Student: The target is a RimI-like ribosomal protein S18 acetylase from Alphaproteobacteria: MPEAITTRRLTRETAGLLENIADEVFDDEISVQRLKAYLESPGHLMILAVCGKQVIGQIAAYVHRHPDQASDVYIDNLGVAPPFQRRGVARRLVDEVLAWGKTLGCDQAWVVTDPENHAARALYEGRGAAAEPIVMFSYKL

The starting design is a 67-residue minibinder: MEYVFLFKNGKLEEVIKTDEPLTPDEWAEILADGGENIDVGWVDVDKELTKEEIEEIAKKILKSLEQ

In silico complex, binder last:
């Protein structure tokens, strides 16, 4: 039997899926307090890839609403468990978050990654993204 | 070759057999038609699936969706 993978949008109703997460899907452990705040945030958009009962991939994004411009999707994080890499899981997650963005009225999506992250760059460019050089500034708060 | 399984309100609505992955535009049409209650599963296979195999996979996906 071929192994089926499903994609589920993260909602209050599906949040229980996060009780069984494969290694390296998220950068750190899920905090119950942070998850609650995330689910209450307007514009959150996360898609989980699930095999059996285990979350084996995720893409975390936000829909940004603007008073004077069209909405956009910011892709914040993407992770796929190593045993499931190079099987098209990341590509499907990107494609589906782009599709949800279109459904939600967004006219673009954007993501940043290190210049040296060749795998991420190949993924996004393979899905039609145009790379642009930018300078990111950060403040410690 | 890929089989995409579309579920609406806990019922299998459609199985799409395709040689190329669906594009974001095609996914957006599916999501728009299905609304909030559409769930998606897929398998990649080297050979066409029989009707019995498709039904068995769909049942397994439905069971996992009931979590």
């Amino acid at each position: 039997m071929p192994e089926a993978i499903t994609t589920r949008r993260l909602t209050r109703e599906t949040a229980g899926l996060l009780e069984n997460i494969a290694d390296e899907v998220f950068d750190d452990e899920i905090s119950v307090q942070r998850l609650k705040a995330y689910l209450e945030s307007p514009g959150h958009l996360m898609i989980l890839a699930v095999c059996g009962k285990q979350v084996i991939g995720q893409i975390a994004a936000y829909v940004h609403r603007h008073p004077d411009q069209a909405s956009d999707v910011y892709i914040d994080n993407l992770g796929v468990a190593p045993p499931f890499q190079r099987r098209g899981v990341a590509r499907r997650l990107v494609d589906e978050v782009l599709a949800w963005g279109k459904t939600l009225g967004c006219d673009q999506a954007w993501v940043v990654t290190d210049p040296e992250n060749h795998a991420a760059r190949a993924l996004y460019e393979g899905r039609g993204a145009a790379a642009e050089p930018i300078v990111m500034f950060s403040y410690k708060l | 070759m890929e089989y995409v399984f579309l579920f609406k309100n806990g019922k299998l609505e459609e199985v799409i057999k395709t040689d190329e992955p669906l594009t974001p535009d095609e996914w957006a049409e599916i999501l728009a038609d299905g609304g909030e209650n559409i769930d998606v599963g897929w398998v990649d296979v080297d050979k066409e699936l029989t009707k019995e195999e498709i039904e068995e996979i769909a049942k397994k996906i439905l069971k996992s969706l009931e979590q």

Where do they meet?

Tutor: The binder's third strand pairs with the target's strand at Ile5 and Thr7. Its first helix lies against the target helix spanning Arg91 to Thr103, and its second reaches the target's N-terminal residues. All structures and binding outcomes here are computed, not measured. Each candidate is compared with the baseline, the best design so far.

Student: What does isoleucine in place of the binder's Val40 do?

Tutor: It is predicted to be neutral, so the baseline stands. Either residue pairs with target Thr7 through the backbone, which needs no particular side chain.

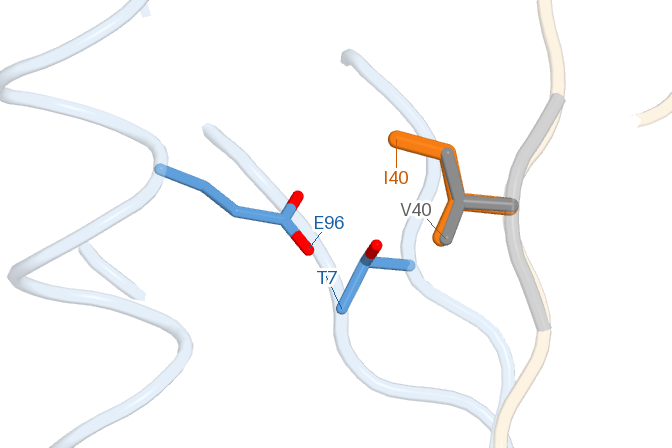
Isoleucine in place of Val40 near target Thr7 and Glu96, with the old side chain gray, the new orange and target residues blue. Dashes in these pictures mark polar contacts in a single prediction; the text follows the consensus of the predictions, so the two can differ.

Student: And that same change with leucines in place of Trp27 and Val43?

Tutor: A large predicted gain, and this becomes the baseline. In the first helix, position 27 shifts from target Glu96 and Ala99 to Asp95. On the strand, Ile40 adds a hydrogen bond to target Thr7, and Leu43 reaches Glu3 as well as Pro2 and Ala4. This candidate alone cannot apportion the credit.

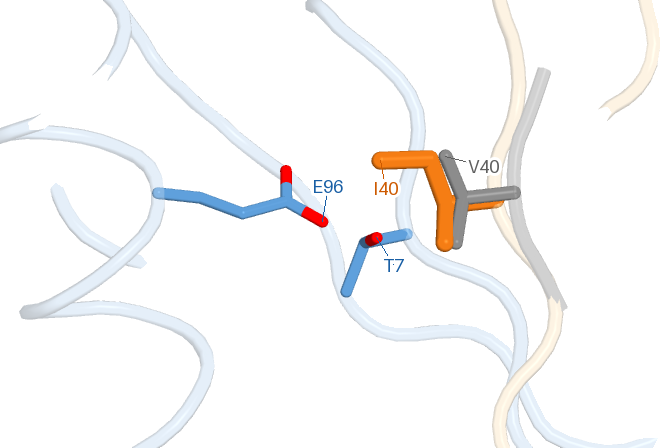
Isoleucine in place of Val40, with target Thr7 and Glu96.

Student: What about asparagine in place of Leu27?

Tutor: Predicted affinity falls sharply. Packing against target Asp95 gives way to a hydrogen bond with Arg92, while binder Asp44 loses its salt bridge to that arginine. A polar amide seems a poor substitute for nonpolar packing here.

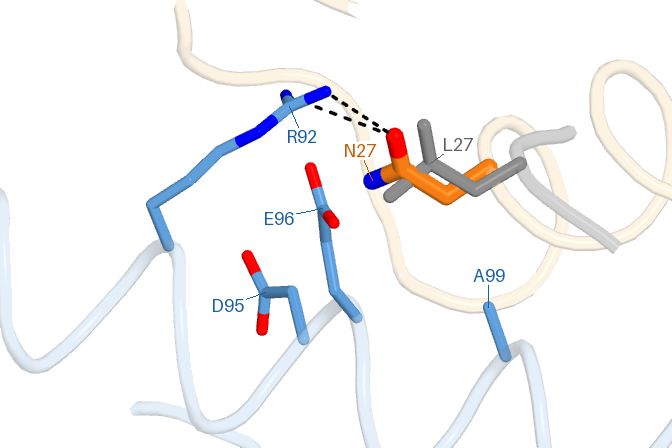
Asparagine in place of Leu27, with target Arg92, Asp95, Glu96 and Ala99.

Student: Tryptophan in place of Ala28?

Tutor: It is predicted to be very harmful. The ring keeps alanine's contacts with target Ala99 and Lys102 and adds Thr103, but binder Asp25 stops packing against Lys102. The bulk may keep the helices from fitting closely.

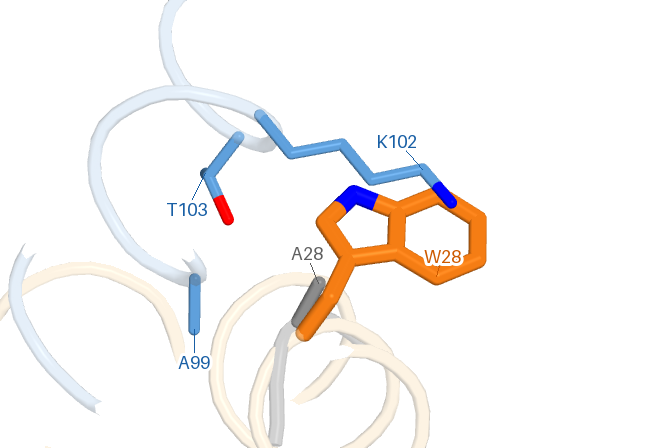
Tryptophan in place of Ala28, with target Ala99, Lys102 and Thr103.

Student: How does proline fare in place of Trp42?

Tutor: It is predicted to impair binding severely, and no reliable bound arrangement emerges. Trp42 pairs with the backbone of target Ile5, hydrogen-bonds to Thr7 and rests against Arg92. Proline lacks both the aromatic ring and a backbone NH, so it probably disrupts packing and strand pairing together.

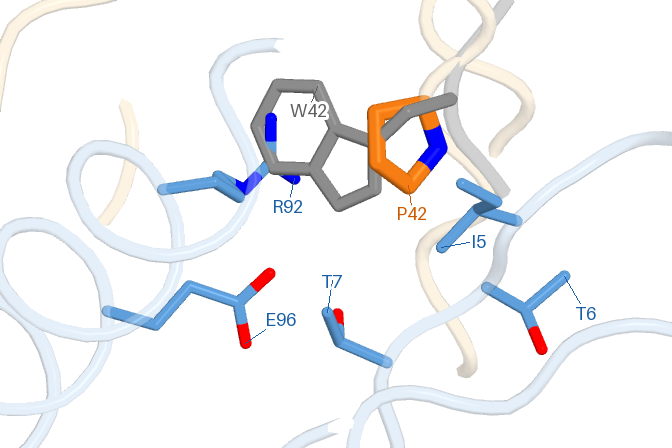
Proline in place of Trp42, with target Ile5, Thr6, Thr7, Arg92 and Glu96.

Student: Suppose valine goes back in place of Ile40.

Tutor: That is a predicted loss. The hydrogen bonds to target Thr7 persist, though binder Pro21 loses touch with target Arg91. The local contacts don't explain it, but isoleucine's value apparently depends on its neighbors, since it made no difference in the starting design.

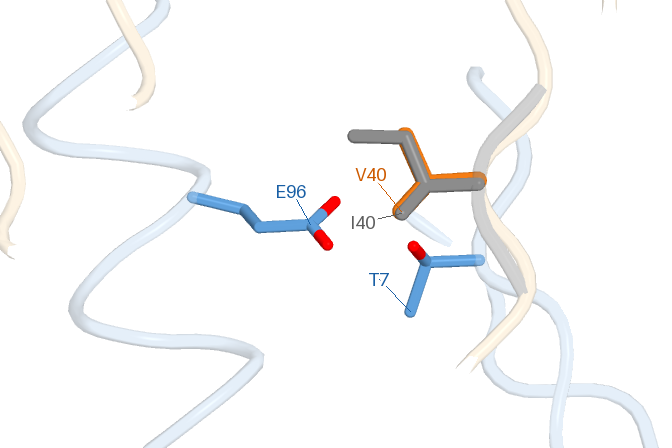
Valine in place of Ile40, with target Thr7 and Glu96.

Student: And glutamate in place of Pro24, valine in place of Ile40 and phenylalanine in place of Trp42?

Tutor: Together they are predicted to be strongly deleterious. Glu24, in the first helix, gains a salt bridge with target Lys102 but gives up Asp95. Val40 loses one hydrogen bond to target Thr7, and Phe42, lacking a ring NH, loses another. The blame may be shared.

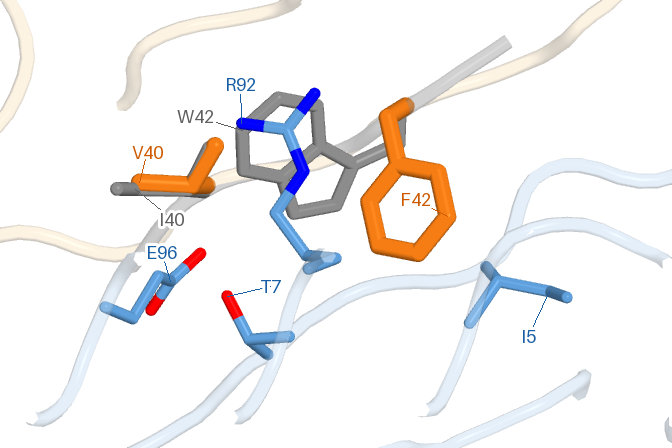
Phenylalanine in place of Trp42 and valine in place of Ile40, with target Ile5, Thr7, Arg92 and Glu96.

Student: What if tryptophan returns in place of Leu27?

Tutor: Predicted affinity falls steeply. The ring lies on target Glu96 and Ala99 again instead of Asp95, and binder Asp39 stops packing against target Arg8. This isolates leucine as a contributor to the earlier gain. With asparagine also disfavored, the spot seems to suit a medium-sized nonpolar group.

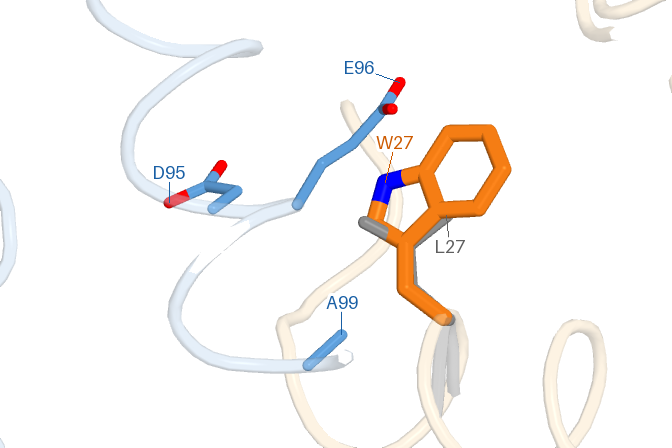
Tryptophan in place of Leu27, with target Asp95, Glu96 and Ala99.

Student: Tryptophan in place of Ile57?

Tutor: It is predicted to improve binding and joins the baseline. From the second helix, isoleucine only grazes target Ala4, whereas tryptophan covers both Pro2 and Ala4. Binder Leu65 also gains contact with target Thr6. The broad ring plausibly fills a gap over these small nonpolar residues.

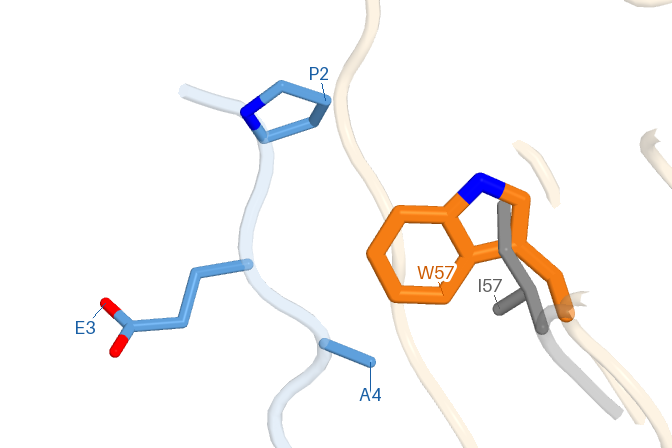
Tryptophan in place of Ile57, with target Pro2, Glu3 and Ala4.

Student: What about isoleucine in place of Ala32, tryptophan in place of Asp39 and lysine in place of Leu43?

Tutor: The combination is a large predicted loss. Ile32 makes firmer contact with target Thr103, and Trp39 lies against Thr6 and Arg8, but the salt bridge to Arg8 disappears. Lys43 leaves target Ala4 and only brushes Pro2. The lost charge pair and the lysine beside a nonpolar patch are both suspects.

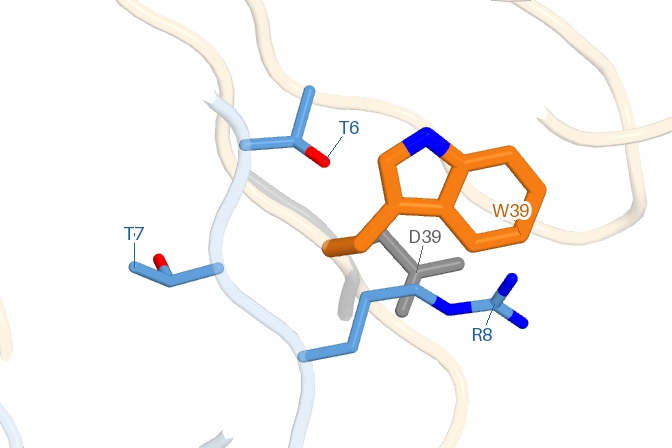
Tryptophan in place of Asp39, with target Thr6, Thr7 and Arg8.

Student: Glutamine in place of Pro24, valine in place of Leu27 and phenylalanine in place of Leu43?

Tutor: These are predicted to be very harmful, leaving no dependable model of the complex. The original residues cover target Asp95, Leu98 and Ala4. Disturbing the helix and strand contacts at once may be too much, but no single change can be blamed.

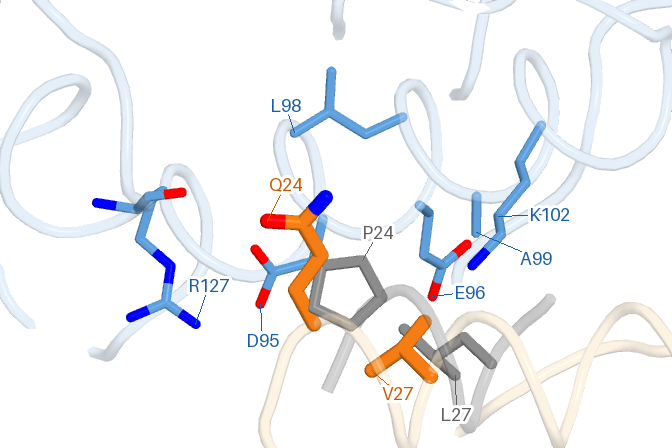
Glutamine in place of Pro24 and valine in place of Leu27, with target Asp95, Glu96, Leu98, Ala99, Lys102 and Arg127.

Student: And glutamines in place of Trp42 and Leu65, with asparagine in place of Trp57?

Tutor: Predicted affinity falls drastically, and the binder's placement becomes uncertain. Trp42 sits against target Arg92, Trp57 against Pro2 and Ala4, and Leu65 against Thr6 and Arg8. Three polar amides probably cannot replace so much hydrophobic surface.

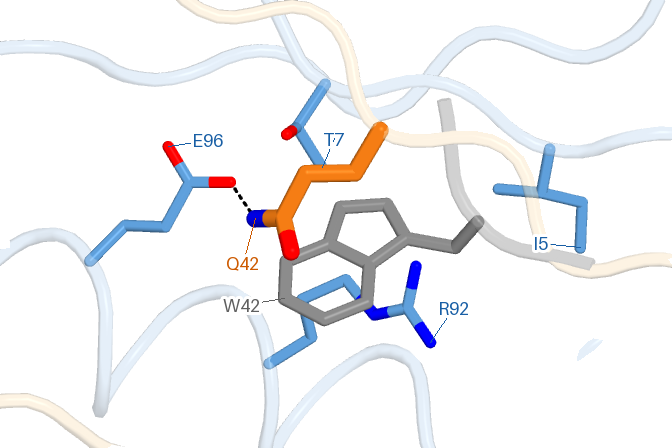
Glutamine in place of Trp42, with target Ile5, Thr7, Arg92 and Glu96.

Student: How about tryptophan in place of Pro24, methionine in place of Glu36 and lysine in place of Trp42?

Tutor: The set is predicted to impair binding greatly. Trp24 extends its reach to target Ala99 and Lys102, while Met36, in a loop, trades a faint contact with Trp100 for one with Arg9. Lys42 keeps the strand pairing but loses the hydrogen bond to target Thr7, and binder Glu2 loses its salt bridge with target Arg92. A positive charge beside that arginine may contribute.

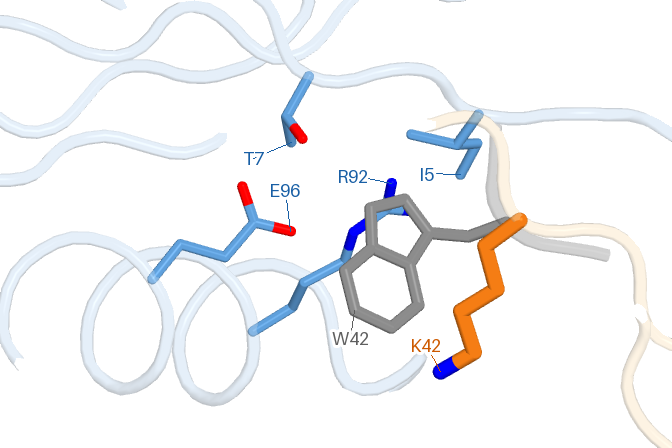
Lysine in place of Trp42, with target Ile5, Thr7, Arg92 and Glu96.

Student: Tryptophan in place of Val45?

Tutor: It is predicted to be deleterious. Both side chains touch only target Pro2, so the larger one finds no new partner. Binder Trp42 even gains packing on target Ile5, which leaves the loss unexplained by the contacts.

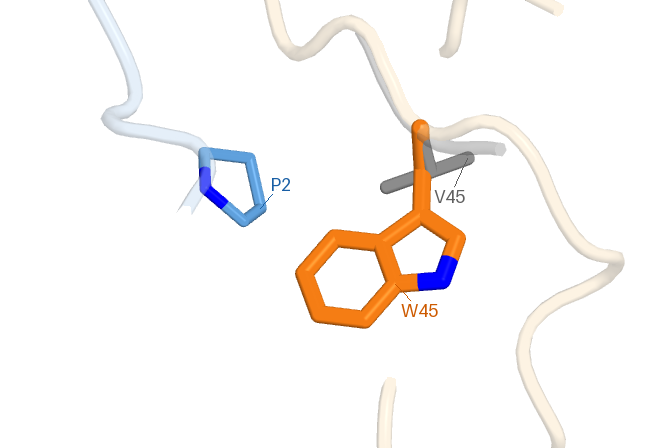
Tryptophan in place of Val45, with target Pro2.

Student: Valine in place of Ile40, isoleucine in place of Leu43 and glutamate in place of Val45?

Tutor: That gives a large predicted loss. Val40 still pairs with target Thr7 and Ile43 still meets Ala4, but Glu45 lets go of Pro2, and binder Trp42 loses its hydrogen bond to target Thr7. Glutamate may suit the nonpolar proline poorly, though Val40 is already disfavored on its own.

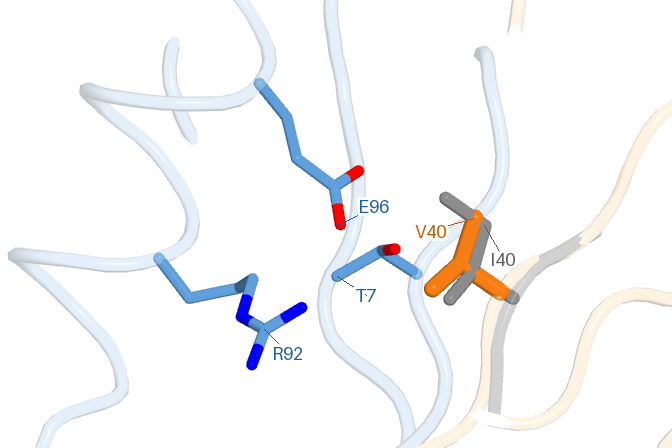
Valine in place of Ile40, with target Thr7, Arg92 and Glu96.

Student: What does isoleucine in place of Pro24 do?

Tutor: It is predicted to be beneficial, and the baseline takes it up. Isoleucine keeps proline's contacts with target Asp95 and Leu98 and adds Ala99. Binder Leu27 also reaches that alanine, and binder Ala28 gains a backbone hydrogen bond to target Thr103. Although binder Asp25 loses its packing against target Lys102, the helices seem to fit more snugly.

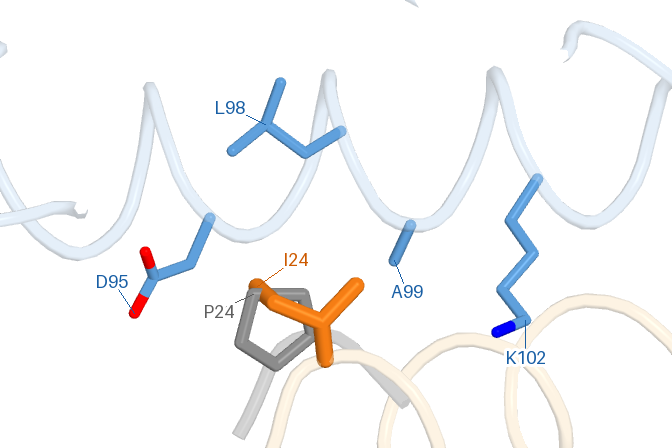
Isoleucine in place of Pro24, with target Asp95, Leu98, Ala99 and Lys102.

Student: And valine back in place of Leu43?

Tutor: It is predicted to be harmful, so leucine stays. Both touch target Ala4, but with valine, binder Leu65 loses its contacts with target Arg8, and binder Gln67 leaves target Lys53. Leucine may help position the binder's second helix.

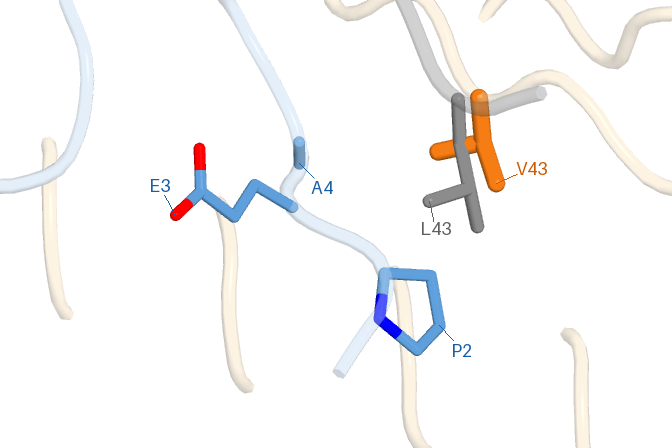
Valine in place of Leu43, with target Pro2, Glu3 and Ala4.

Student: Which design is best overall?

Tutor: The one carrying Ile24, Leu27, Ile40, Leu43 and Trp57, a large predicted gain over the start, with a confidently modelled interface: MEYVFLFKNGKLEEVIKTDEPLTIDELAEILADGGENIDIGWLDVDKELTKEEIEEWAKKILKSLEQ

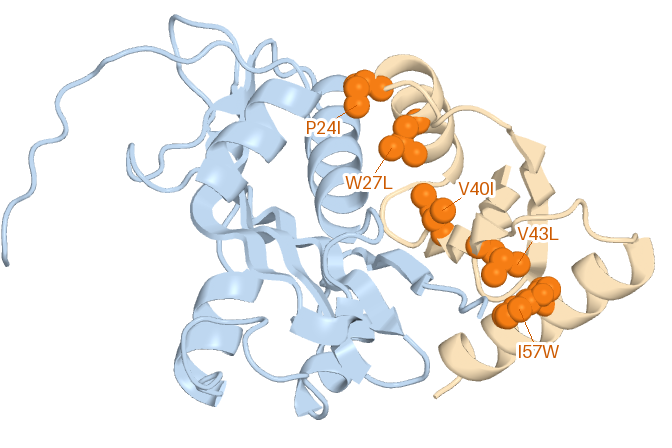
The whole final complex, with the target pale blue, the binder pale orange and side chains that differ from the start as orange spheres.

Student: So what does this target want from a binder?

Tutor: The predictions favor a strand paired with target Ile5 and Thr7, carrying isoleucine at binder position 40 and tryptophan at 42, whose ring offers both packing and a hydrogen bond. Against the target helix around Asp95 and Ala99, they favor medium-sized aliphatic residues at binder positions 24 and 27 and a small one at 28. Over target Pro2 and Ala4, they favor binder Leu43, Val45 and the broad Trp57. The best design also keeps acidic residues facing target Arg8, Arg92 and Lys102, though none is tested alone.

In the binder, the predictions argue against tryptophan at 27, 28 or 45, asparagine at 27 and proline at 42. Polar replacements at 42, 43, 45, 57 and 65 also look unfavorable, but appear only in combinations.